# Varying a minibinder against an Anaeromyxobacter LuxR-type protein

The surface covered by this 87-residue minibinder included an N-terminal strand, a leucine-rich helix face and a polar patch bearing basic side chains. It belonged to the target, an HTH luxR-type domain-containing protein from Anaeromyxobacter. All structures and effects on binding described here were computed, not measured.

Target sequence: MPQIDIEILTPFAAKFLEGTTLTPAERAEVLRIAQGFACKDSAAAAGVSPETIRARRKRIYRKLDVPGSGELLASLLSMSLKMLAKGERIEPRPVAPAQPAAGAAVAGPPAMAAR

Starting binder sequence: SETKESLIEEFRRIAAVGGKEDFDNDDDIDDSEPDKEVYILKDVDGNEVQLVIDRTKARMSKKGRDFIRDNLILLFRLQNLQLAQQQ

Computed backbone of the complex, before any changes:
Amino acid sequence: MPQIDIEILTPFAAKFLEGTTLTPAERAEVLRIAQGFACKDSAAAAGVSPETIRARRKRIYRKLDVPGSGELLASLLSMSLKMLAKGERIEPRPVAPAQPAAGAAVAGPPAMAAR
Amino acid sequence: SETKESLIEEFRRIAAVGGKEDFDNDDDIDDSEPDKEVYILKDVDGNEVQLVIDRTKARMSKKGRDFIRDNLILLFRLQNLQLAQQQ
Repeated sequence: MPQIDIEILTPFAAKFLEGTTLTPAERAEVLRIAQGFACKDSAAAAGVSPETIRARRKRIYRKLDVPGSGELLASLLSMSLKMLAKGERIEPRPVAPAQPAAGAAVAGPPAMAAR
Repeated sequence: SETKESLIEEFRRIAAVGGKEDFDNDDDIDDSEPDKEVYILKDVDGNEVQLVIDRTKARMSKKGRDFIRDNLILLFRLQNLQLAQQQ
């Protein structure tokens, strides 16, 4: 079954950030905001303190002229809407290869090695 | 009945309301919720597509996750209407 997840917004975020003055660290943080990272989890991923991430997010909001994360995400989603109107598409991704699960029945006949 | 214009207006209304929210607050994380939320959507042909929210990667506040989820659903529904109009 094809899947959509929050990472589907990554190419829309890249377009949203074109022409901005954000640093590479700030651009990476916008992507984590769009993926729903809490400040603590973003700090772990970036190898910094949560206070550093909060300060980084405040600088991002100032540079993008938004008051906070709500309007940042609203602006990103509005850009995504414009991209859809121009013919960009949400492309559901194939399901990752199945992994064995405890108690899952194996469908089909057993394979027998010829010896 | 849903139209392209009504979905766009709902999208803008939800975005304006969500834009006033503070999603940076770590204190709203609820560890009792399941790690994965799965929503079943249908494409323009009626085939099932899963929207998956993986909380191990997306641990923003519940309000922030719900806001992103609702807007992804609306974007997908808008895409379906656009594709249906091309048929």

Each step was compared with the template, the best design up to that point.

## 1. Leu75 to Ser

Changing Leu75 to Ser in the binder's second helix left the modelled interaction about the same. Leucine had rested against target Ser80 and Leu84, which the small, polar serine only grazed. The lost packing carried no evident cost, and the template kept leucine.

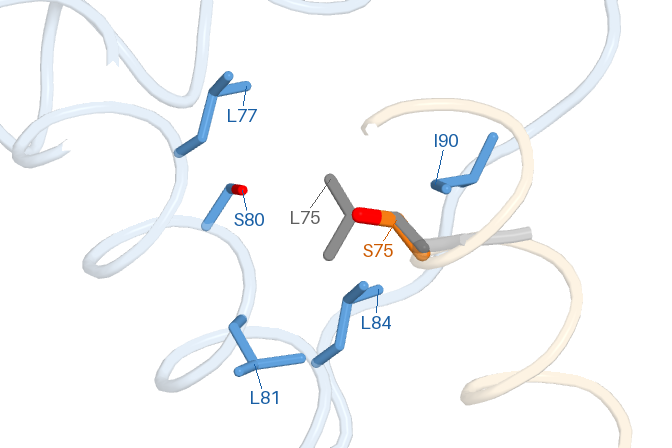
Leu75 to Ser, with the old side chain gray, the new one orange, and target Leu77, Ser80, Leu81, Leu84 and Ile90 blue. In every panel, a dashed line is a polar contact in that particular model; some don't hold up in repeat predictions, and the text doesn't count them.

## 2. Val52 to Ile

Val52 to Ile, in the second strand, scored level with the template. Both residues lay against target Gln3 and formed backbone hydrogen bonds with target Ile4, a pairing that either beta-branched side chain plausibly suited. Valine stayed.

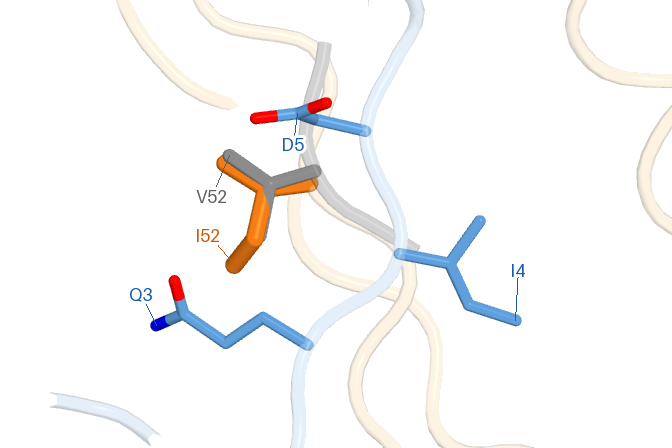
Val52 to Ile beside target Gln3, Ile4 and Asp5.

## 3. Ile8 to Leu

Ile8 to Leu, in the first helix, made no appreciable difference to predicted binding and was not kept. Isoleucine had touched target Leu81, whereas leucine found no stable partner, suggesting that this contact mattered little.

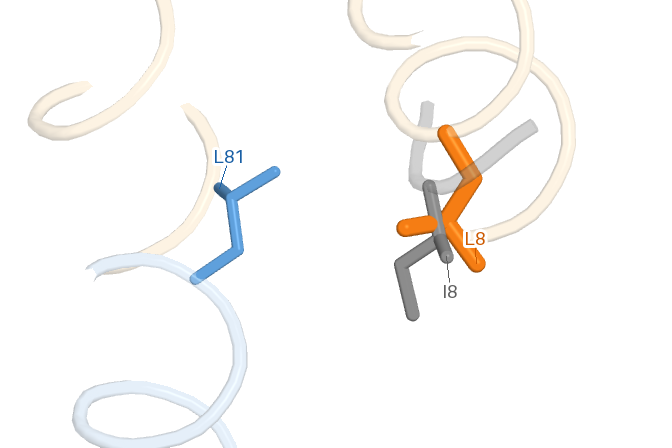
Ile8 to Leu near target Leu81.

## 4. Phe23 to Tyr

With Phe23 changed to Tyr, the modelled interaction got stronger. This loop residue kept its backbone hydrogen bond to target Ser69 and its packing against Ser69 and Leu73, and now also reached Gly70. Elsewhere, binder Asp24 engaged target Cys39, and binder Lys57 formed a salt bridge with target Glu7. A ring with a polar tip may suit this partly polar site. Tyr23 entered the template.

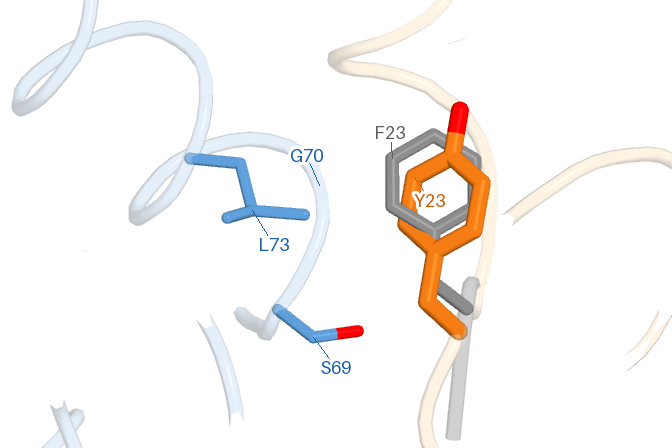
Phe23 to Tyr with target Ser69, Gly70 and Leu73.

## 5. Asn71 to Gln

The variant changing Asn71 to Gln, in the second helix, was predicted to bind far more tightly and became the template. Both amides leaned on target Leu77. Glutamine's extra methylene and greater helix propensity may have improved the fit, but the contacts did not explain so large a gain.

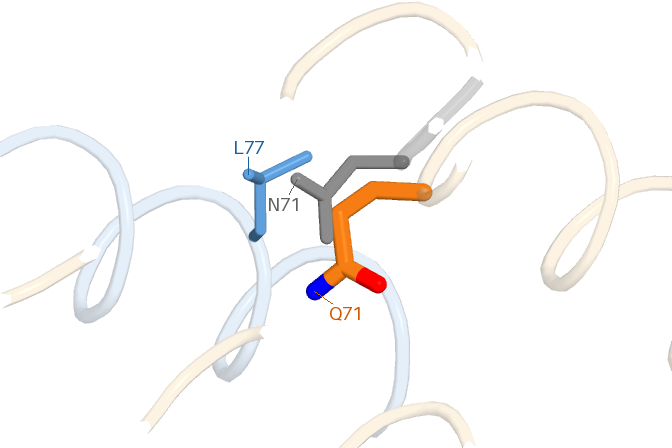
Asn71 to Gln beside target Leu77.

## 6. Ile68 to Lys

Ile68 to Lys, also in the second helix, scored about the same as the template, which stayed as it was. Contact with target Ile6 survived, probably because lysine's hydrocarbon stem could stand in for isoleucine.

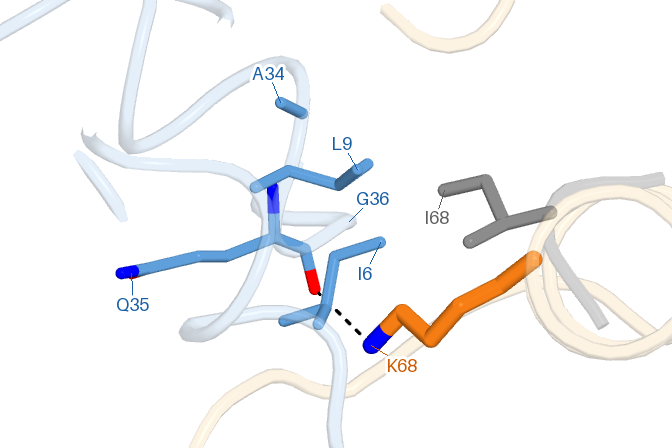
Ile68 to Lys with target Ile6, Leu9, Ala34, Gln35 and Gly36.

## 7. Asp22 to Asn

The loop change Asp22 to Asn scored below the template and was dropped. Either residue merely brushed target Ser69. Elsewhere, binder Arg59 came close to the like-charged target Lys40. Removing a negative charge near a basic surface may have been the cost.

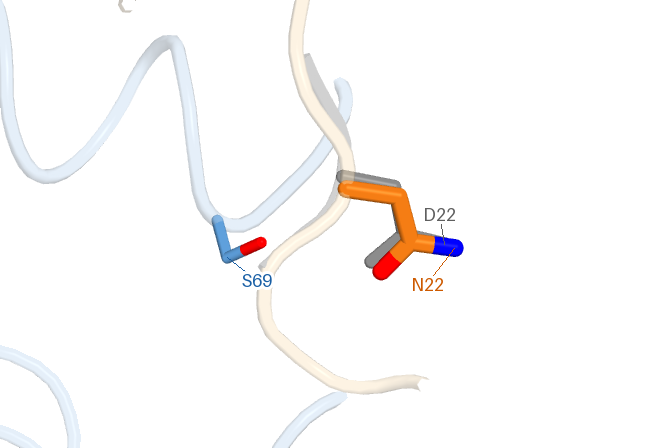
Asp22 to Asn near target Ser69.

## 8. Gly19 to Asn, Leu41 to Met, Gln82 to Asp

Together, Gly19 to Asn, Leu41 to Met and Gln82 to Asp made the modelled interaction much weaker, and none was kept. In the first helix, Asn19 touched target Glu71 but lacked glycine's backbone hydrogen bond to it. Position 41, in the first strand, still hardly reached target Ile4. In the second helix, Asp82 traded hydrogen bonds with target Leu84 and Arg89 for a salt bridge to Arg89. No single change could be blamed.

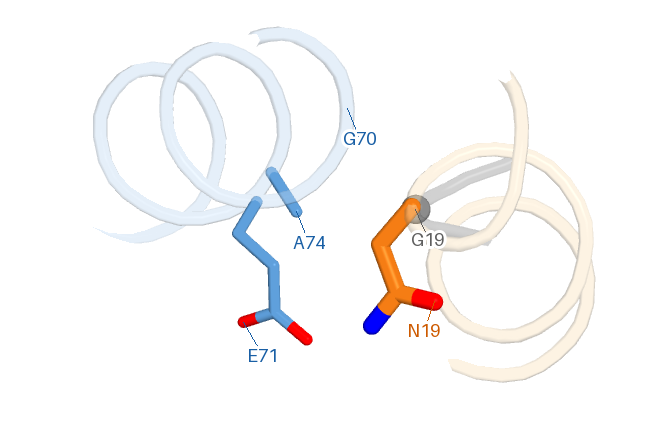
Gly19 to Asn with target Gly70, Glu71 and Ala74.

## 9. Gly64 to Arg, Ile68 to Lys, Leu78 to Met

Gly64 to Arg, Ile68 to Lys and Leu78 to Met, all in the second helix, jointly scored above the template and were carried forward. The binder shifted on the target. Arg64 skimmed target Gly36 and Ala38, where glycine had lacked a partner. Lys68 kept target Ile6 and added packing and a hydrogen bond to the backbone of Gln35. Met78 settled against target Leu81 and Leu84, whereas leucine had only grazed Leu81. Lys68 alone had been neutral, so the gain presumably required at least one of its companions.

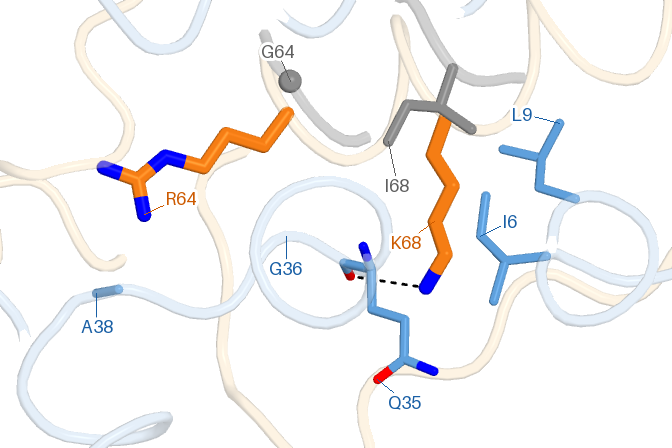
Ile68 to Lys and Gly64 to Arg with target Ile6, Leu9, Gln35, Gly36 and Ala38.

## 10. Ala58 to Tyr, Gln71 to Leu, Gln82 to Val

A variant combining Ala58 to Tyr, Gln71 to Leu and Gln82 to Val was predicted to bind more weakly and was set aside. Loop residue 58 extended its reach from target Phe37 to Gln35 and Gly36, and Leu71 stayed on target Leu77. Val82 still touched target Ala85 but lost the hydrogen bond to its backbone. Losing the amides may have hurt, though the effects were not separated.

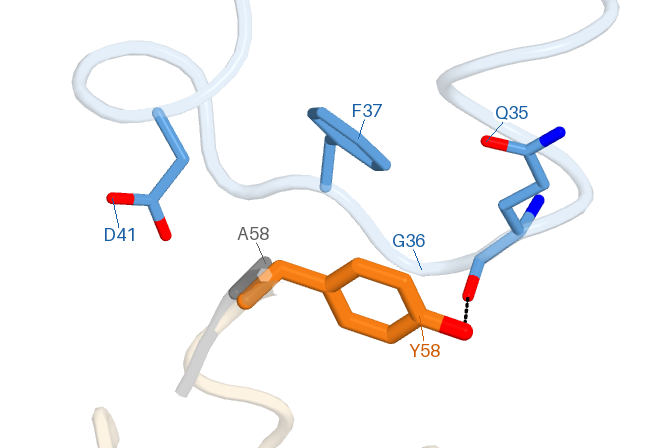
Ala58 to Tyr with target Gln35, Gly36, Phe37 and Asp41.

## 11. Phe11 to Trp

Phe11 to Trp, in the first helix, scored far below the template. Tryptophan retained target Leu77, Ser78 and Leu81 and added Ala74, while binder Tyr23 lost target Gly36. The larger ring may have disturbed a close fit between helices despite touching more of the target. Phenylalanine stayed.

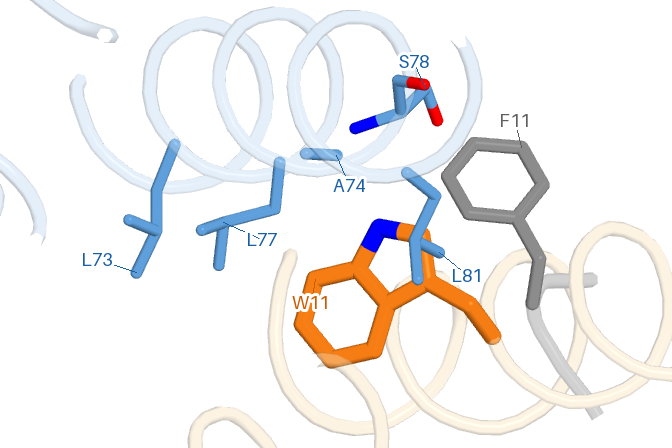
Phe11 to Trp with target Leu73, Ala74, Leu77, Ser78 and Leu81.

## 12. Lys68 to Trp

The modelled interaction got weaker on changing Lys68 to Trp, so lysine remained. Tryptophan kept target Ile6, exchanged Gln35 for Ala34, Gly36 and Leu73, and hydrogen-bonded to the Ala34 backbone. Meanwhile, binder Tyr23 lost target Gly36 and Arg57, and binder Phe67 lost target Leu73, suggesting that the indole crowded its neighbours.

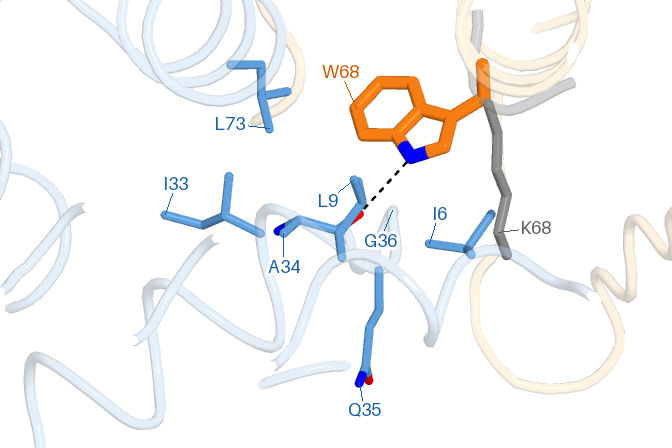
Lys68 to Trp with target Ile6, Ala34, Gln35, Gly36 and Leu73.

## 13. Phe11 to Val, Lys57 to Phe, Gln82 to Trp

Phe11 to Val, Lys57 to Phe and Gln82 to Trp together scored far below the template and were discarded. The original residues had met the target's leucine-rich helix, Phe37 and Ala85, respectively. The variant could not be placed reliably, leaving its contacts unknown. Loss of the Phe11 ring was one possible cause.

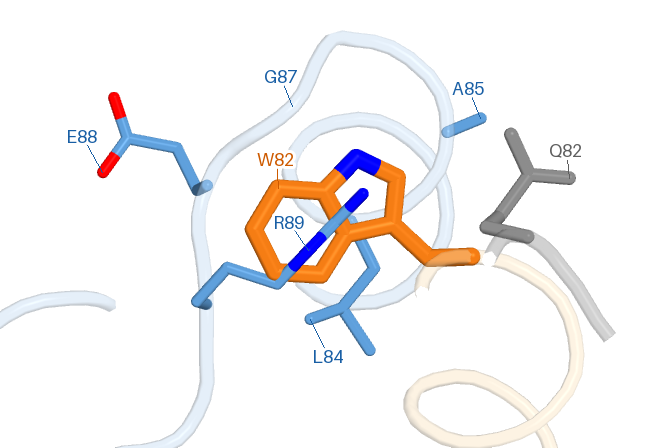
Gln82 to Trp, overlaid on the earlier design's pose, near target Leu84, Ala85 and Arg89.

## 14. Tyr23 to Glu

After Tyr23 was changed to Glu, the design was predicted to bind far more weakly. Tyrosine had covered target Ile33, Gly36, Ser69 and Leu73. In a shifted pose, glutamate instead hydrogen-bonded with target Cys39 and Tyr61 and formed a salt bridge with Arg57, while binder Asp24 lost target Arg57 and Tyr61. The new acid apparently gave up aromatic packing only to take its neighbour's partners. Tyrosine was retained.

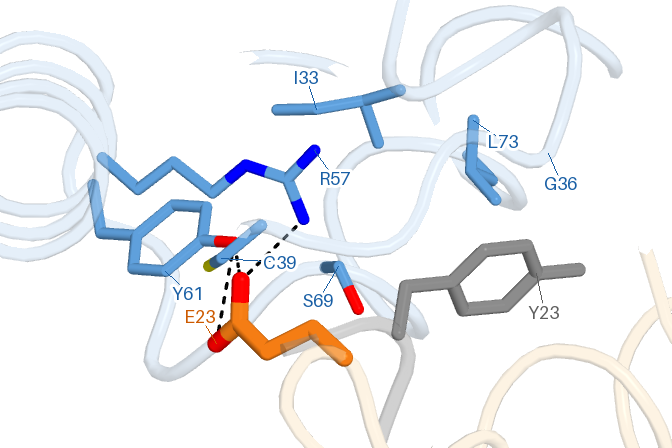
Tyr23 to Glu with target Ile33, Cys39, Arg57, Tyr61, Ser69 and Leu73.

## 15. Phe67 to Trp

Phe67 to Trp, in the second helix, weakened the modelled interaction and was not adopted. Both rings sat against target Leu73, so the contacts offered no explanation.

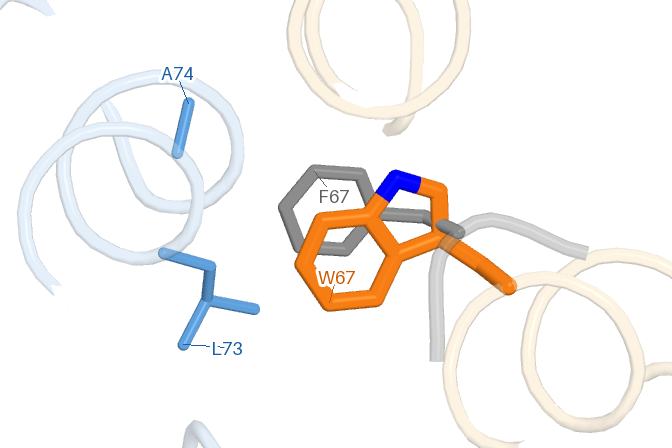
Phe67 to Trp beside target Leu73 and Ala74.

## 16. Arg59 to Tyr

Changing loop residue Arg59 to Tyr gave a design that scored below the template. Arginine had lightly touched target Asp41, and tyrosine made only glancing contact with Gly36, Phe37 and Asp41. Arginine, which stayed, may have supplied a loose attraction to the acid.

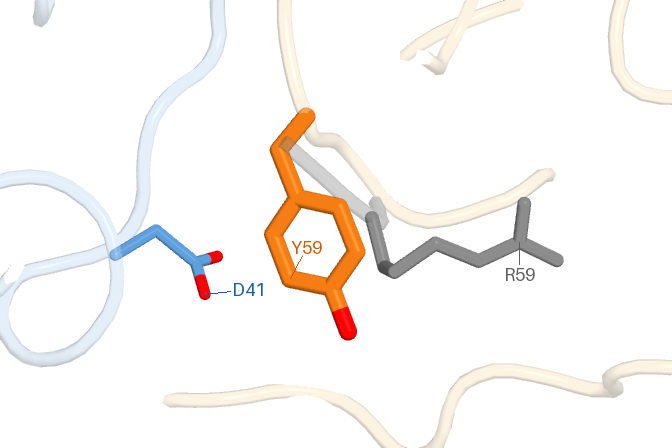
Arg59 to Tyr near target Asp41, with the old binder overlaid on the new pose.

## 17. Leu74 to Arg

With Leu74 changed to Arg in the second helix, the modelled interaction got much weaker. Leucine had nestled against target Leu81, whereas arginine held no lasting contact. A charged group probably suited this greasy face poorly, and the template kept leucine.

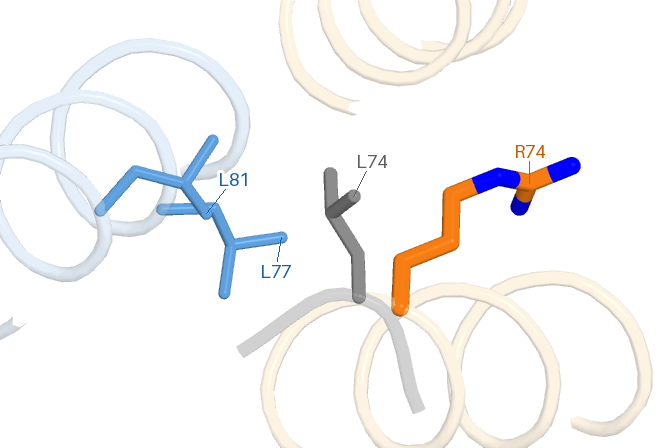
Leu74 to Arg near target Leu77 and Leu81.

## 18. Asp35 to Trp

Asp35 to Trp, in a loop, left predicted binding essentially unchanged and was not carried forward. Aspartate had lacked a regular partner. Tryptophan reached target Val106, in a tail perhaps too flexible to reward the contact.

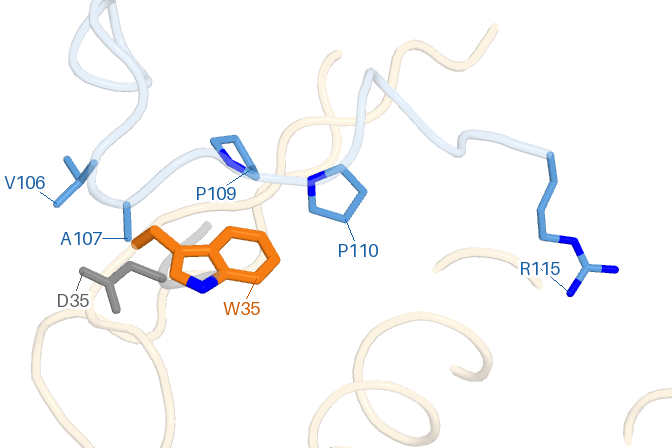
Asp35 to Trp with target Val106, Ala107, Pro109, Pro110 and Arg115.

## 19. Tyr23 to Arg, Thr56 to Trp, Ala58 to Tyr

The loop changes Tyr23 to Arg, Thr56 to Trp and Ala58 to Tyr scored far below the template and were dropped. The binder moved, Arg23 lost tyrosine's contacts, and position 56 remained unengaged. Tyr58 left target Phe37 for Ile6 and Glu7, while binder Asp24 lost target Arg57 and Tyr61. The resemblance to step 14 pointed to position 23 without isolating it.

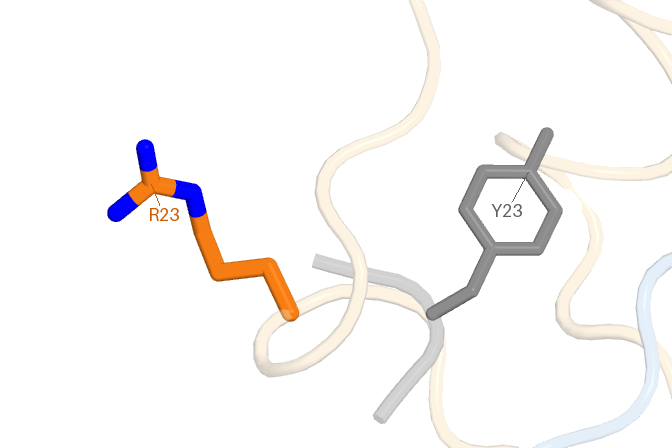
Tyr23 to Arg, with the old binder overlaid on the new pose and no target residue near enough to draw.

## The best design and what the target favored

The best design came from step 9 and was predicted to bind far more tightly than the start. It carried Phe23 to Tyr, Gly64 to Arg, Ile68 to Lys, Asn71 to Gln and Leu78 to Met.

Final binder sequence: SETKESLIEEFRRIAAVGGKEDYDNDDDIDDSEPDKEVYILKDVDGNEVQLVIDRTKARMSKKRRDFKRDQLILLFRMQNLQLAQQQ

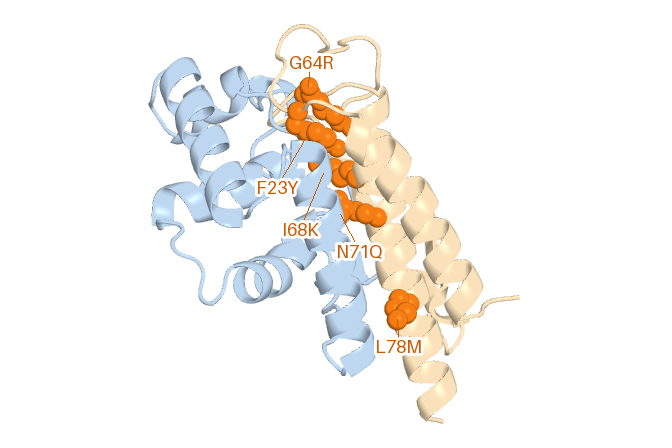
The final complex, with the target pale blue, the binder pale orange and side chains differing from the start as orange spheres.

Against the target's leucine-rich helix, the predictions favored phenylalanine at binder positions 11 and 67, glutamine at 71 and leucine at 74. Arg64, Lys68 and Met78 were supported only as a group. At the polar patch, they favored binder Tyr23 among acidic residues: Asp22, Asp24 facing target Arg57 and Tyr61, and Asp26 facing target Arg54. Binder Gln50 and Val52 paired with the target's strand through their backbones. The roles of positions 24, 26 and 50 rested on modelled contacts alone.

The predictions argued against tryptophan at binder positions 11, 67 and 68, a charged residue at 23, arginine at 74, and removing the charge at 22 or 59. On this surface, they favored a side chain that fitted alongside its neighbours over one that simply touched more of the target.